# Mutating a minibinder against a Sphingomonas NlpC/P60 protein

The target was an NlpC/P60 domain-containing protein from Sphingomonas.

Target sequence: MFAPHYAVAVRRSVGRMTDVTTSAGGPVLSQLLPGEPFDVLEFTSTHAWGRSPIDGSVGLVARDALIGEYAVSHIVVVRESVVYADRSTATPLPMPLPMGARVAATVTGDWAEVDGGYAPADHLRALSDLSGDAVAAALALRDVAVVAGGRSGAGVDAAGLVFLAHGINGEAPARFVDLQAAEFGVALAGGDPLRRGDLLFFADHVAMLVDGDTAIHADGSVTVEPIAALDRFGPVLARRRPA

Starting binder: MKKTLKEVRKEAIEKAKEMYEEYKKKKLSEESKALFEFIYDLIMKGKLRSKRNIVAAIEKMEEILKRG

Co-folded model of the target and the binder:
């Protein structure tokens, strides 16, 4: 009798942004960002099948997006950071770091040494010291493109906006709308007054309140609009208040 | 009228059982068998926590069966 538990995941690091799909050419479930781990159960010549320990997504990724495991210490907390050749803004390199990307960084004064160059220290936050305002993080993503599976400053889907905005601020919501609606924060009754940060869930959609009258969400682009405009998504199926 | 996670899990269990009967007839490498059995166990024990992850797991099992 052989136990199937002999299959051991091999941890890799993500070297470039890449999609997680259900199959080769199949629907995009999520994206992986630079510096994230991915636990591989099977490699083929072109792909890897496994699980993200970051967002819990399971699926297929391009093998060449994965590199040898390396440690990271910081996360990008601005929409997009830029890597420079020196501790100055004189020579930008073609190495953008979107919100959510993870780096190994050594901070000295106003600059962080990262692989390949230097980034402004205030664009990064230590993974050991995450806290802050998820609504402010979502607002920093205003006008960002809607991207299927997206959860970075380069593009988001509806649940990806919530995942990213809370994820850089020390919370760990589930990646997908159905789980966020079921699990994230405290459930609210239909008569409870709404406030900044509350989440309204619709069929396959979620919006985050900016205040008692307006919400931010990924539809067309990341946009702020009156809560009444959200009626186009149908009835509110769940209301949640993150901690 | 969207399917709940409970309903999707129930359907996945039924589908996985059907695939297991096909799997028993297939000539697969030991690595493929181990991965198939591992994914089967995840589904049967309800360890996949989202509808989308369940879809990915089922599609992987289908891909493995095509190898035989």
């Amino acid at each position: 009798m052989f136990a199937p538990h002999y299959a051991v995941a091999v941890r890799r690091s993500v070297g470039r942004m890449t999609d997680v799909t259900t199959s080769a050419g199949g629907p995009v479930l999520s994206q992986l960002l630079p510096g994230e781990p991915f636990d591989v159960l099977e490699f083929t010549s072109t792909h890897a099948w496994g699980r993200s320990p970051i967002d819990g997504s399971v699926g297929l990724v391009a093998r060449d997006a994965l590199i040898g495991e390396y440690a990271v210490s910081h996360i990008v907390v601005v929409r997009e950071s830029v890597v420079y050749a020196d501790r100055s803004t004189a020579t930008p390199l073609p190495m953008p770091l979107p919100m959510g990307a993870r780096v190994a960084a050594t901070v000295t004064g106003d600059w962080a040494e990262v692989d390949g160059g230097y980034a402004p220290a205030d664009h990064l936050r230590a993974l050991s010291d995450l806290s802050g305002d998820a609504v402010a993080a979502a607002l920093a993503l205003r006008d960002v493109a809607v991207v299927a599976g997206g959860r970075s400053g380069a593009g988001v889907d509806a649940a990806g906006l919530v995942f990213l905005a809370h994820g850089i601020n020390g919370e760990a919501p589930a990646r997908f709308v159905d789980l966020q609606a079921a699990e994230f924060g405290v459930a609210l009754a239909g008569g409870d007054p709404l406030r900044r940060g509350d989440l309204l869930f619709f069929a396959d959609h979620v919006a985050m309140l900016v205040d008692g009258d307006t919400a931010i969400h990924a539809d067309g682009s990341v946009t702020v609009e009156p809560i009444a405009a959200l009626d186009r998504f149908g009835p509110v199926l769940a209301r949640r208040r993150p901690a | 009228m969207k399917k709940t996670l409970k309903e999707v899990r129930k359907e996945a269990i039924e589908k996985a059982k059907e695939m297991y009967e096909e799997y028993k007839k297939k000539k697969l490498s030991e690595e493929s068998k181990a991965l198939f059995e591992f994914i089967y166990d995840l589904i049967m024990k309800g360890k996949l926590r989202s509808k989308r992850n369940i879809v990915a797991a089922i599609e992987k099992m289908e891909e493995i069966l095509k190898r035989g």

All structures and binding outcomes here were predicted computationally, and none was measured.

## F38Y and N53K

In the starting binder, F38 on helix 2 rested against target L41. N53 on helix 3 hydrogen-bonded to the backbone of target G56 and V58 and lay against S57 and V58. The double mutant underperformed badly in silico and could not be placed reliably on the target. Lysine probably could not reproduce the amide's hydrogen bonds, though the tyrosine may have contributed.

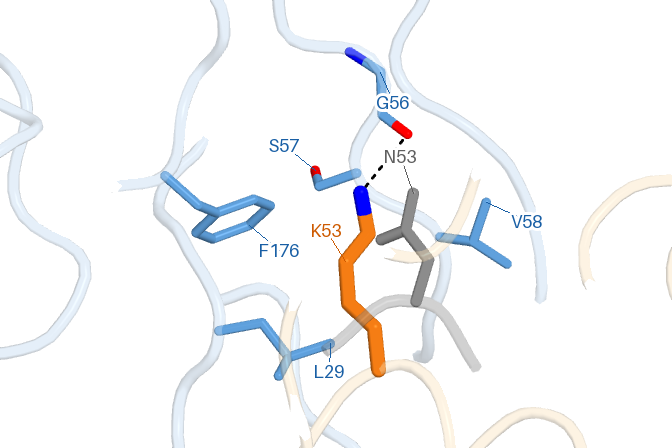
N53K near target G56, S57 and V58, with the old side chain gray, the new one orange and the target's residues blue. In every panel, a dashed line is a polar contact in that particular model; only those that persist from model to model count as bonds in the text.

## A56V and A57I

On helix 3, A56 touched target T22, and A57 grazed target W49. The mutant was about level with the start by the score and was not kept. V56 reached target T22, W49 and V58, and I57 settled against W49. However, binder V55 and E59 lost contacts with target T22, and binder K2 its salt bridge to target D204, perhaps offsetting the extra packing.

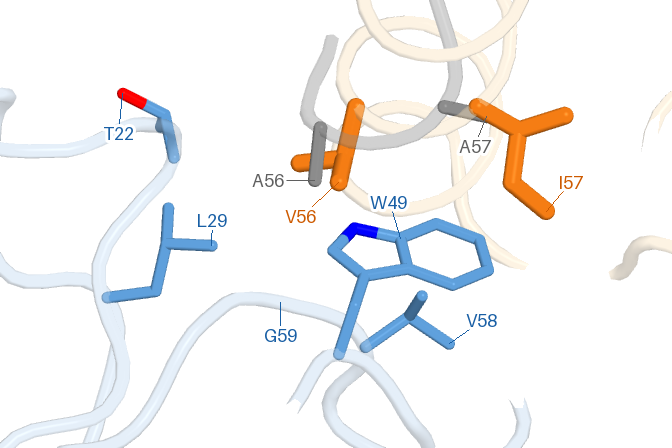
A56V and A57I with target T22, W49 and V58.

## K2R

K2, in the binder's N-terminal loop, lay against target D204 and formed a salt bridge with it. Predicted binding was essentially unchanged, so lysine stayed. Arginine preserved the bridge and leaned on target A203, while binder R49 gained contact with target L179. Either positive side chain seemed to serve.

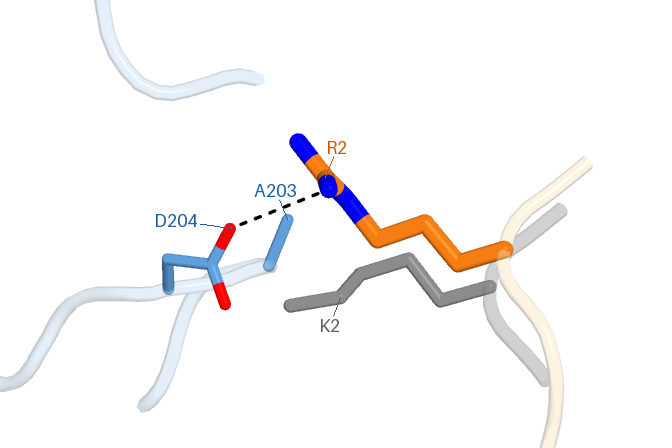
K2R beside target A203 and D204.

## K60V

K60 on helix 3 paired its charge with target E42 and lay against target W49. The valine mutant was predicted to bind far more weakly, with no dependable binding mode. A short, neutral side chain could not form the salt bridge and probably reached the tryptophan poorly.

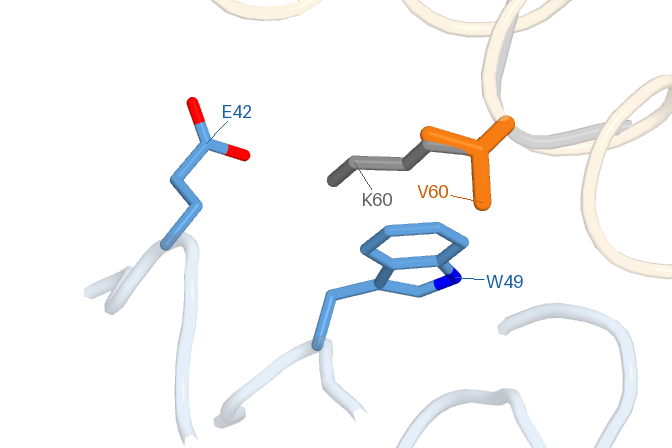
K60V laid onto the earlier design's pose, with target E42 and W49.

## I39L and N53L

I39 on helix 2 contacted target W49, while binder N53 held the target strand at G56 and V58. This mutant was far inferior by the score, and its placement was uncertain. Leucine, though close to asparagine in size, offered no side-chain hydrogen bonds. That was a plausible cause, but I39L was not tested separately.

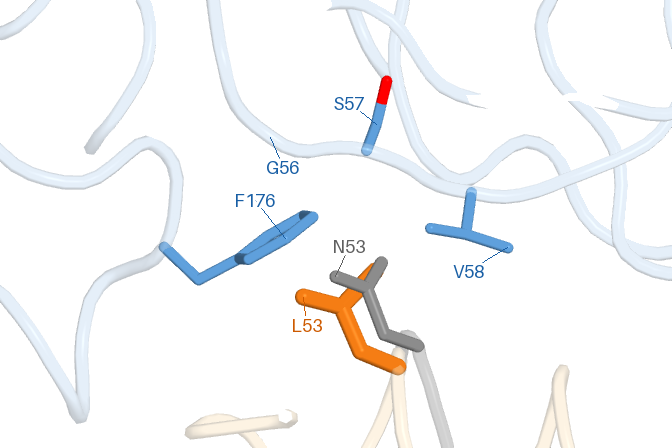
N53L with target G56, S57, V58 and F176.

## N53H

Here only binder N53 changed, exchanging the amide that bonded to the target backbone for an imidazole. The mutant underperformed in silico and gave no trustworthy complex. Since histidine could also donate and accept hydrogen bonds, the result suggested that the strand required a particular geometry as well as polarity.

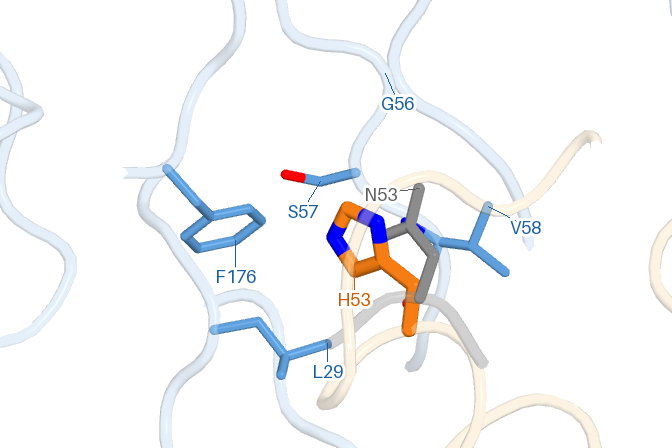
N53H near target L29, G56, S57 and V58.

## K60Q

Glutamine replaced binder K60, the partner of target E42 and W49. The mutant was predicted to bind much more weakly, and its position on the target was unresolved. Glutamine lacked the positive charge, and its polar amide was probably a poor substitute for lysine's hydrocarbon stretch against the indole.

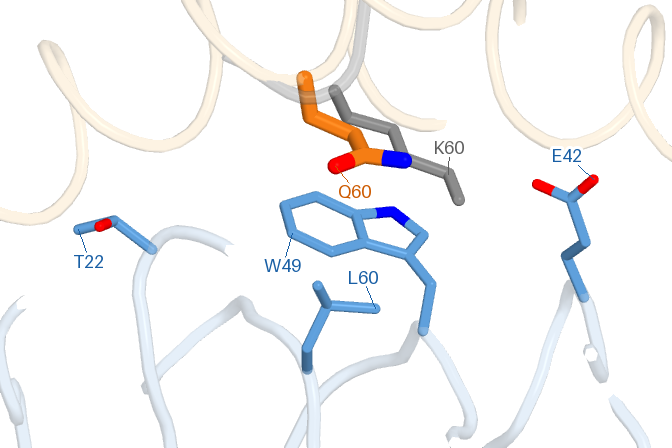
K60Q with target T22, E42 and W49.

## N53W

Binder N53, tucked against target S57 and V58, became tryptophan. The mutant was inferior by the score, leaving the start as the working design. No reliable arrangement emerged, presumably because the bulky ring could not match the amide's bonds to the target backbone.

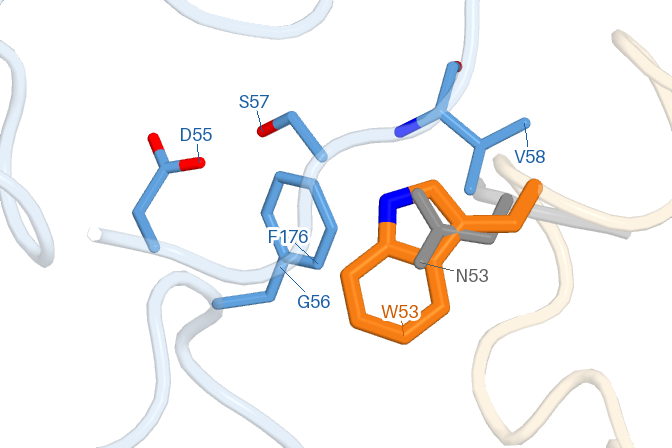
N53W alongside target D55, G56, S57 and V58.

## E59A

E59 on helix 3 hydrogen-bonded to target T22 and S23. The alanine mutant was predicted to bind more tightly and became the working design. A59 only brushed those residues, and binder S50 lost contact with target L179, so the contacts did not explain the gain. Possibly the glutamate's hydrogen bonds had not repaid the cost of desolvating its charge.

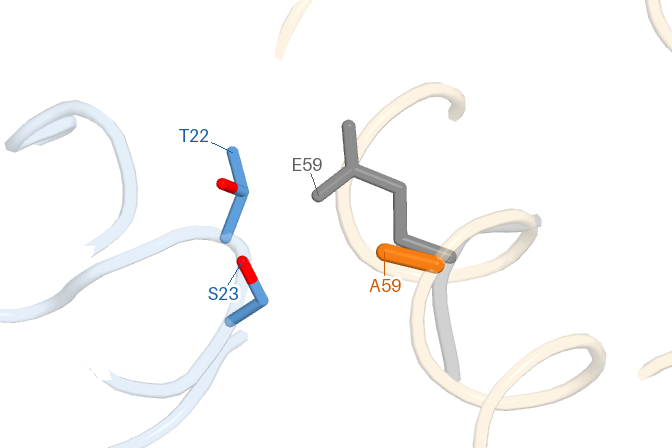
E59A beside target T22 and S23.

## R52L and A56I

On helix 3, R52 lay against target L29 and F176, and A56 against target T22. The mutant underperformed the working design by a wide margin in silico, with no convincing placement. Leucine may have covered that patch less well than arginine's long, flat-ended side chain, or isoleucine may have crowded the interface. The two effects could not be separated.

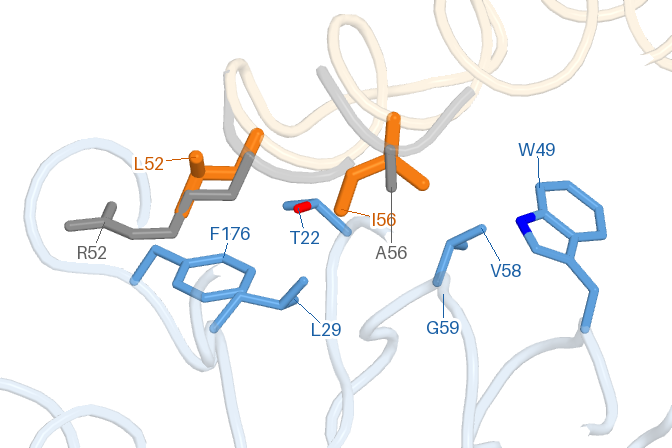
R52L and A56I with target T22, L29, W49 and F176.

## L5T

L5 on helix 1 had no consistent contact with the target. The threonine mutant was predicted to bind far more tightly and was carried forward with E59A. T5 hydrogen-bonded to target D178. Binder S50 gained its own bond to D178, and both it and binder R49 now touched target L179. The small hydroxyl-bearing side chain likely supplied a partner for the carboxylate and let the binder's loop settle against this target helix.

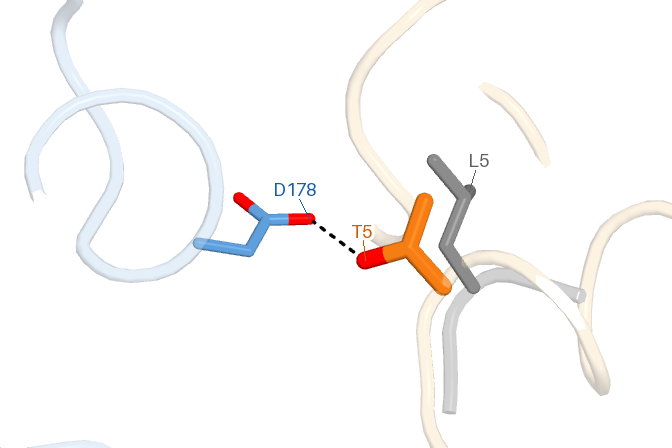
L5T next to target D178.

## L35R

In the working design, L35 on helix 2 nestled against target L41 and E42. The arginine mutant was markedly inferior by the score and could not be positioned with confidence. Despite the nearby glutamate, this spot apparently depended on compact nonpolar packing.

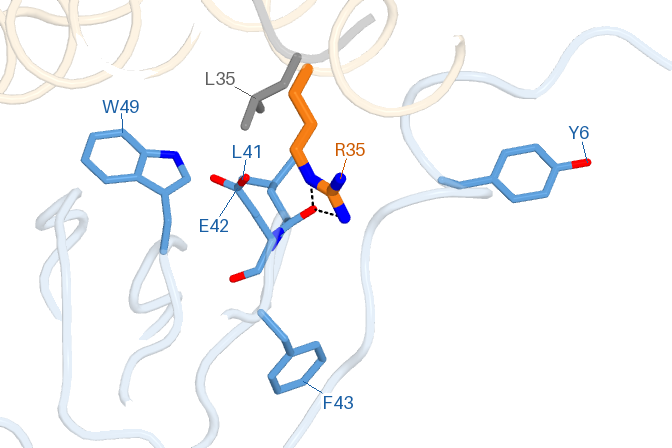
L35R among target Y6, L41, E42 and W49.

## R49Q

R49, in the loop before helix 3, touched target L179 and formed a salt bridge with target E183. The mutant was predicted to bind more weakly and was set aside. Glutamine retained the L179 contact but not the bridge, pointing to the charge pair as the likely loss.

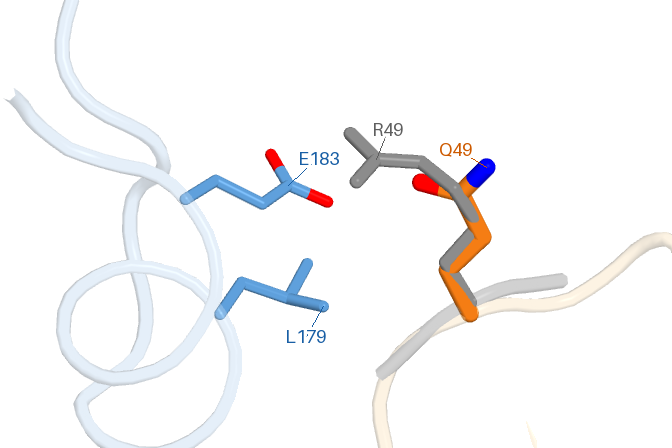
R49Q with target L179 and E183.

## L42A

L42 on helix 2 made no persistent contact with the target. The alanine mutant performed about the same in silico and was not adopted. Alanine made no such contact either, suggesting that this position mattered little to the interface.

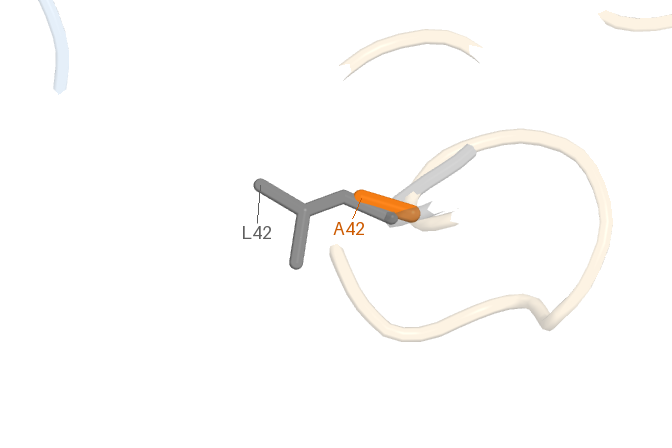
L42A, with no target residue close enough to be drawn.

## E31D and R52Y

E31 on helix 2 had no regular target partner, whereas binder R52 rested on target L29 and F176. The mutant outperformed the working design in silico and replaced it. Y52 kept both contacts and added a hydrogen bond to target D204, although binder S50 lost touch with target F176. D31 remained unengaged. Tyrosine's ring and hydroxyl offered a plausible explanation, but neither mutation was tested alone, so the gain belonged to the pair.

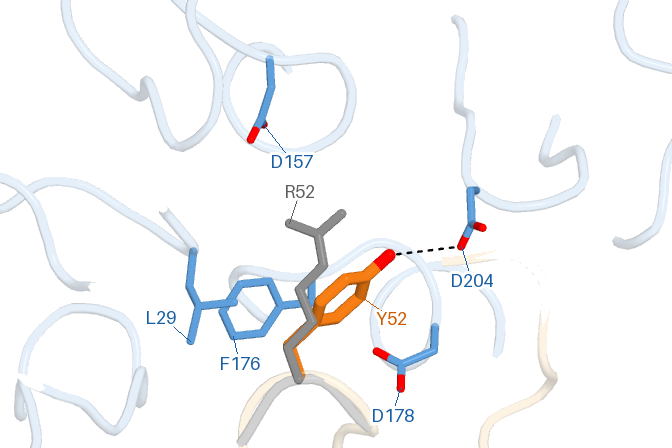
R52Y with target L29, F176 and D204.

## E30V and K60M

E30 on helix 2 lacked a stable target contact, while binder K60 still engaged target E42 and W49. The mutant was inferior by the score and was dropped. V30 stayed off the interface, and M60 kept the W49 contact without the salt bridge. Binder L35 gained packing against target L41 and W49, binder F38 reached target Y6, and binder E63 no longer sat near the like-charged target E42. Losing the bridge probably outweighed these changes, though E30V may have played a part.

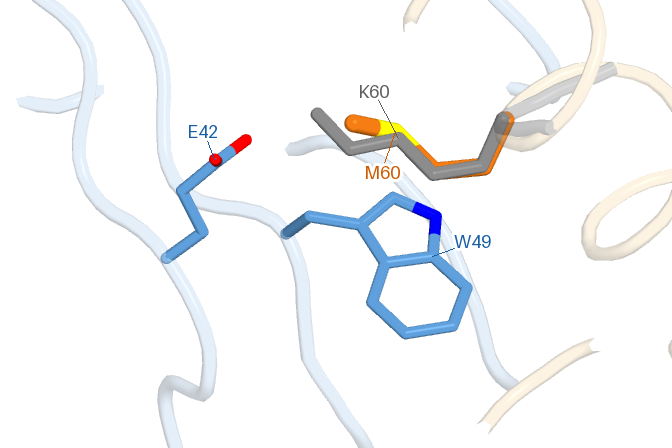
K60M beside target E42 and W49.

## L5T, E31D, R52Y and E59A together

The best design carried these four mutations. It had a confidently modelled interface and was predicted to bind far more tightly than the start.

Final binder: MKKTTKEVRKEAIEKAKEMYEEYKKKKLSEDSKALFEFIYDLIMKGKLRSKYNIVAAIAKMEEILKRG

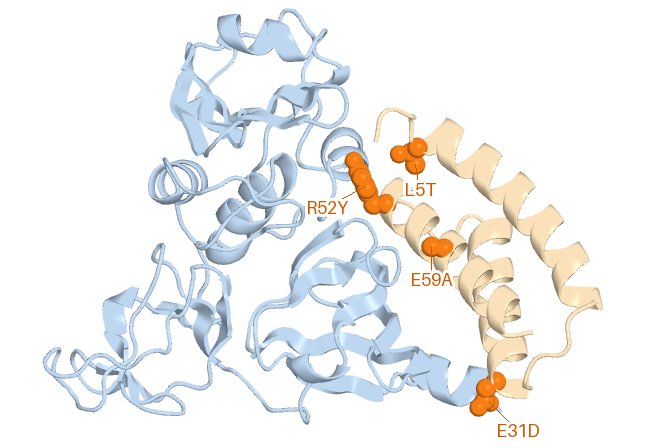
The whole final complex, with the target pale blue, the binder pale orange and the side chains that differ from the start as orange spheres.

On binder helix 3, the predictions favored asparagine at 53, bonded to the backbone of target G56 and V58, and lysine at 60, supplying charge for target E42 and packing for W49. Tyrosine at 52, introduced alongside D31, covered target L29 and F176 while reaching D204. Facing target D178, L179 and E183, they favored hydroxyls at binder 5 and 50 and a positive charge at 49. On helix 2, binder L35, F38 and I39 provided nonpolar packing against target Y6, L41, E42 and W49, though only L35 was changed alone. Alanine was preferred to glutamate at binder 59.

The predictions argued against replacing binder N53, neutralizing K60 or R49, placing arginine at 35, or combining R52L with A56I. Extra hydrophobic bulk from A56V and A57I brought no net benefit.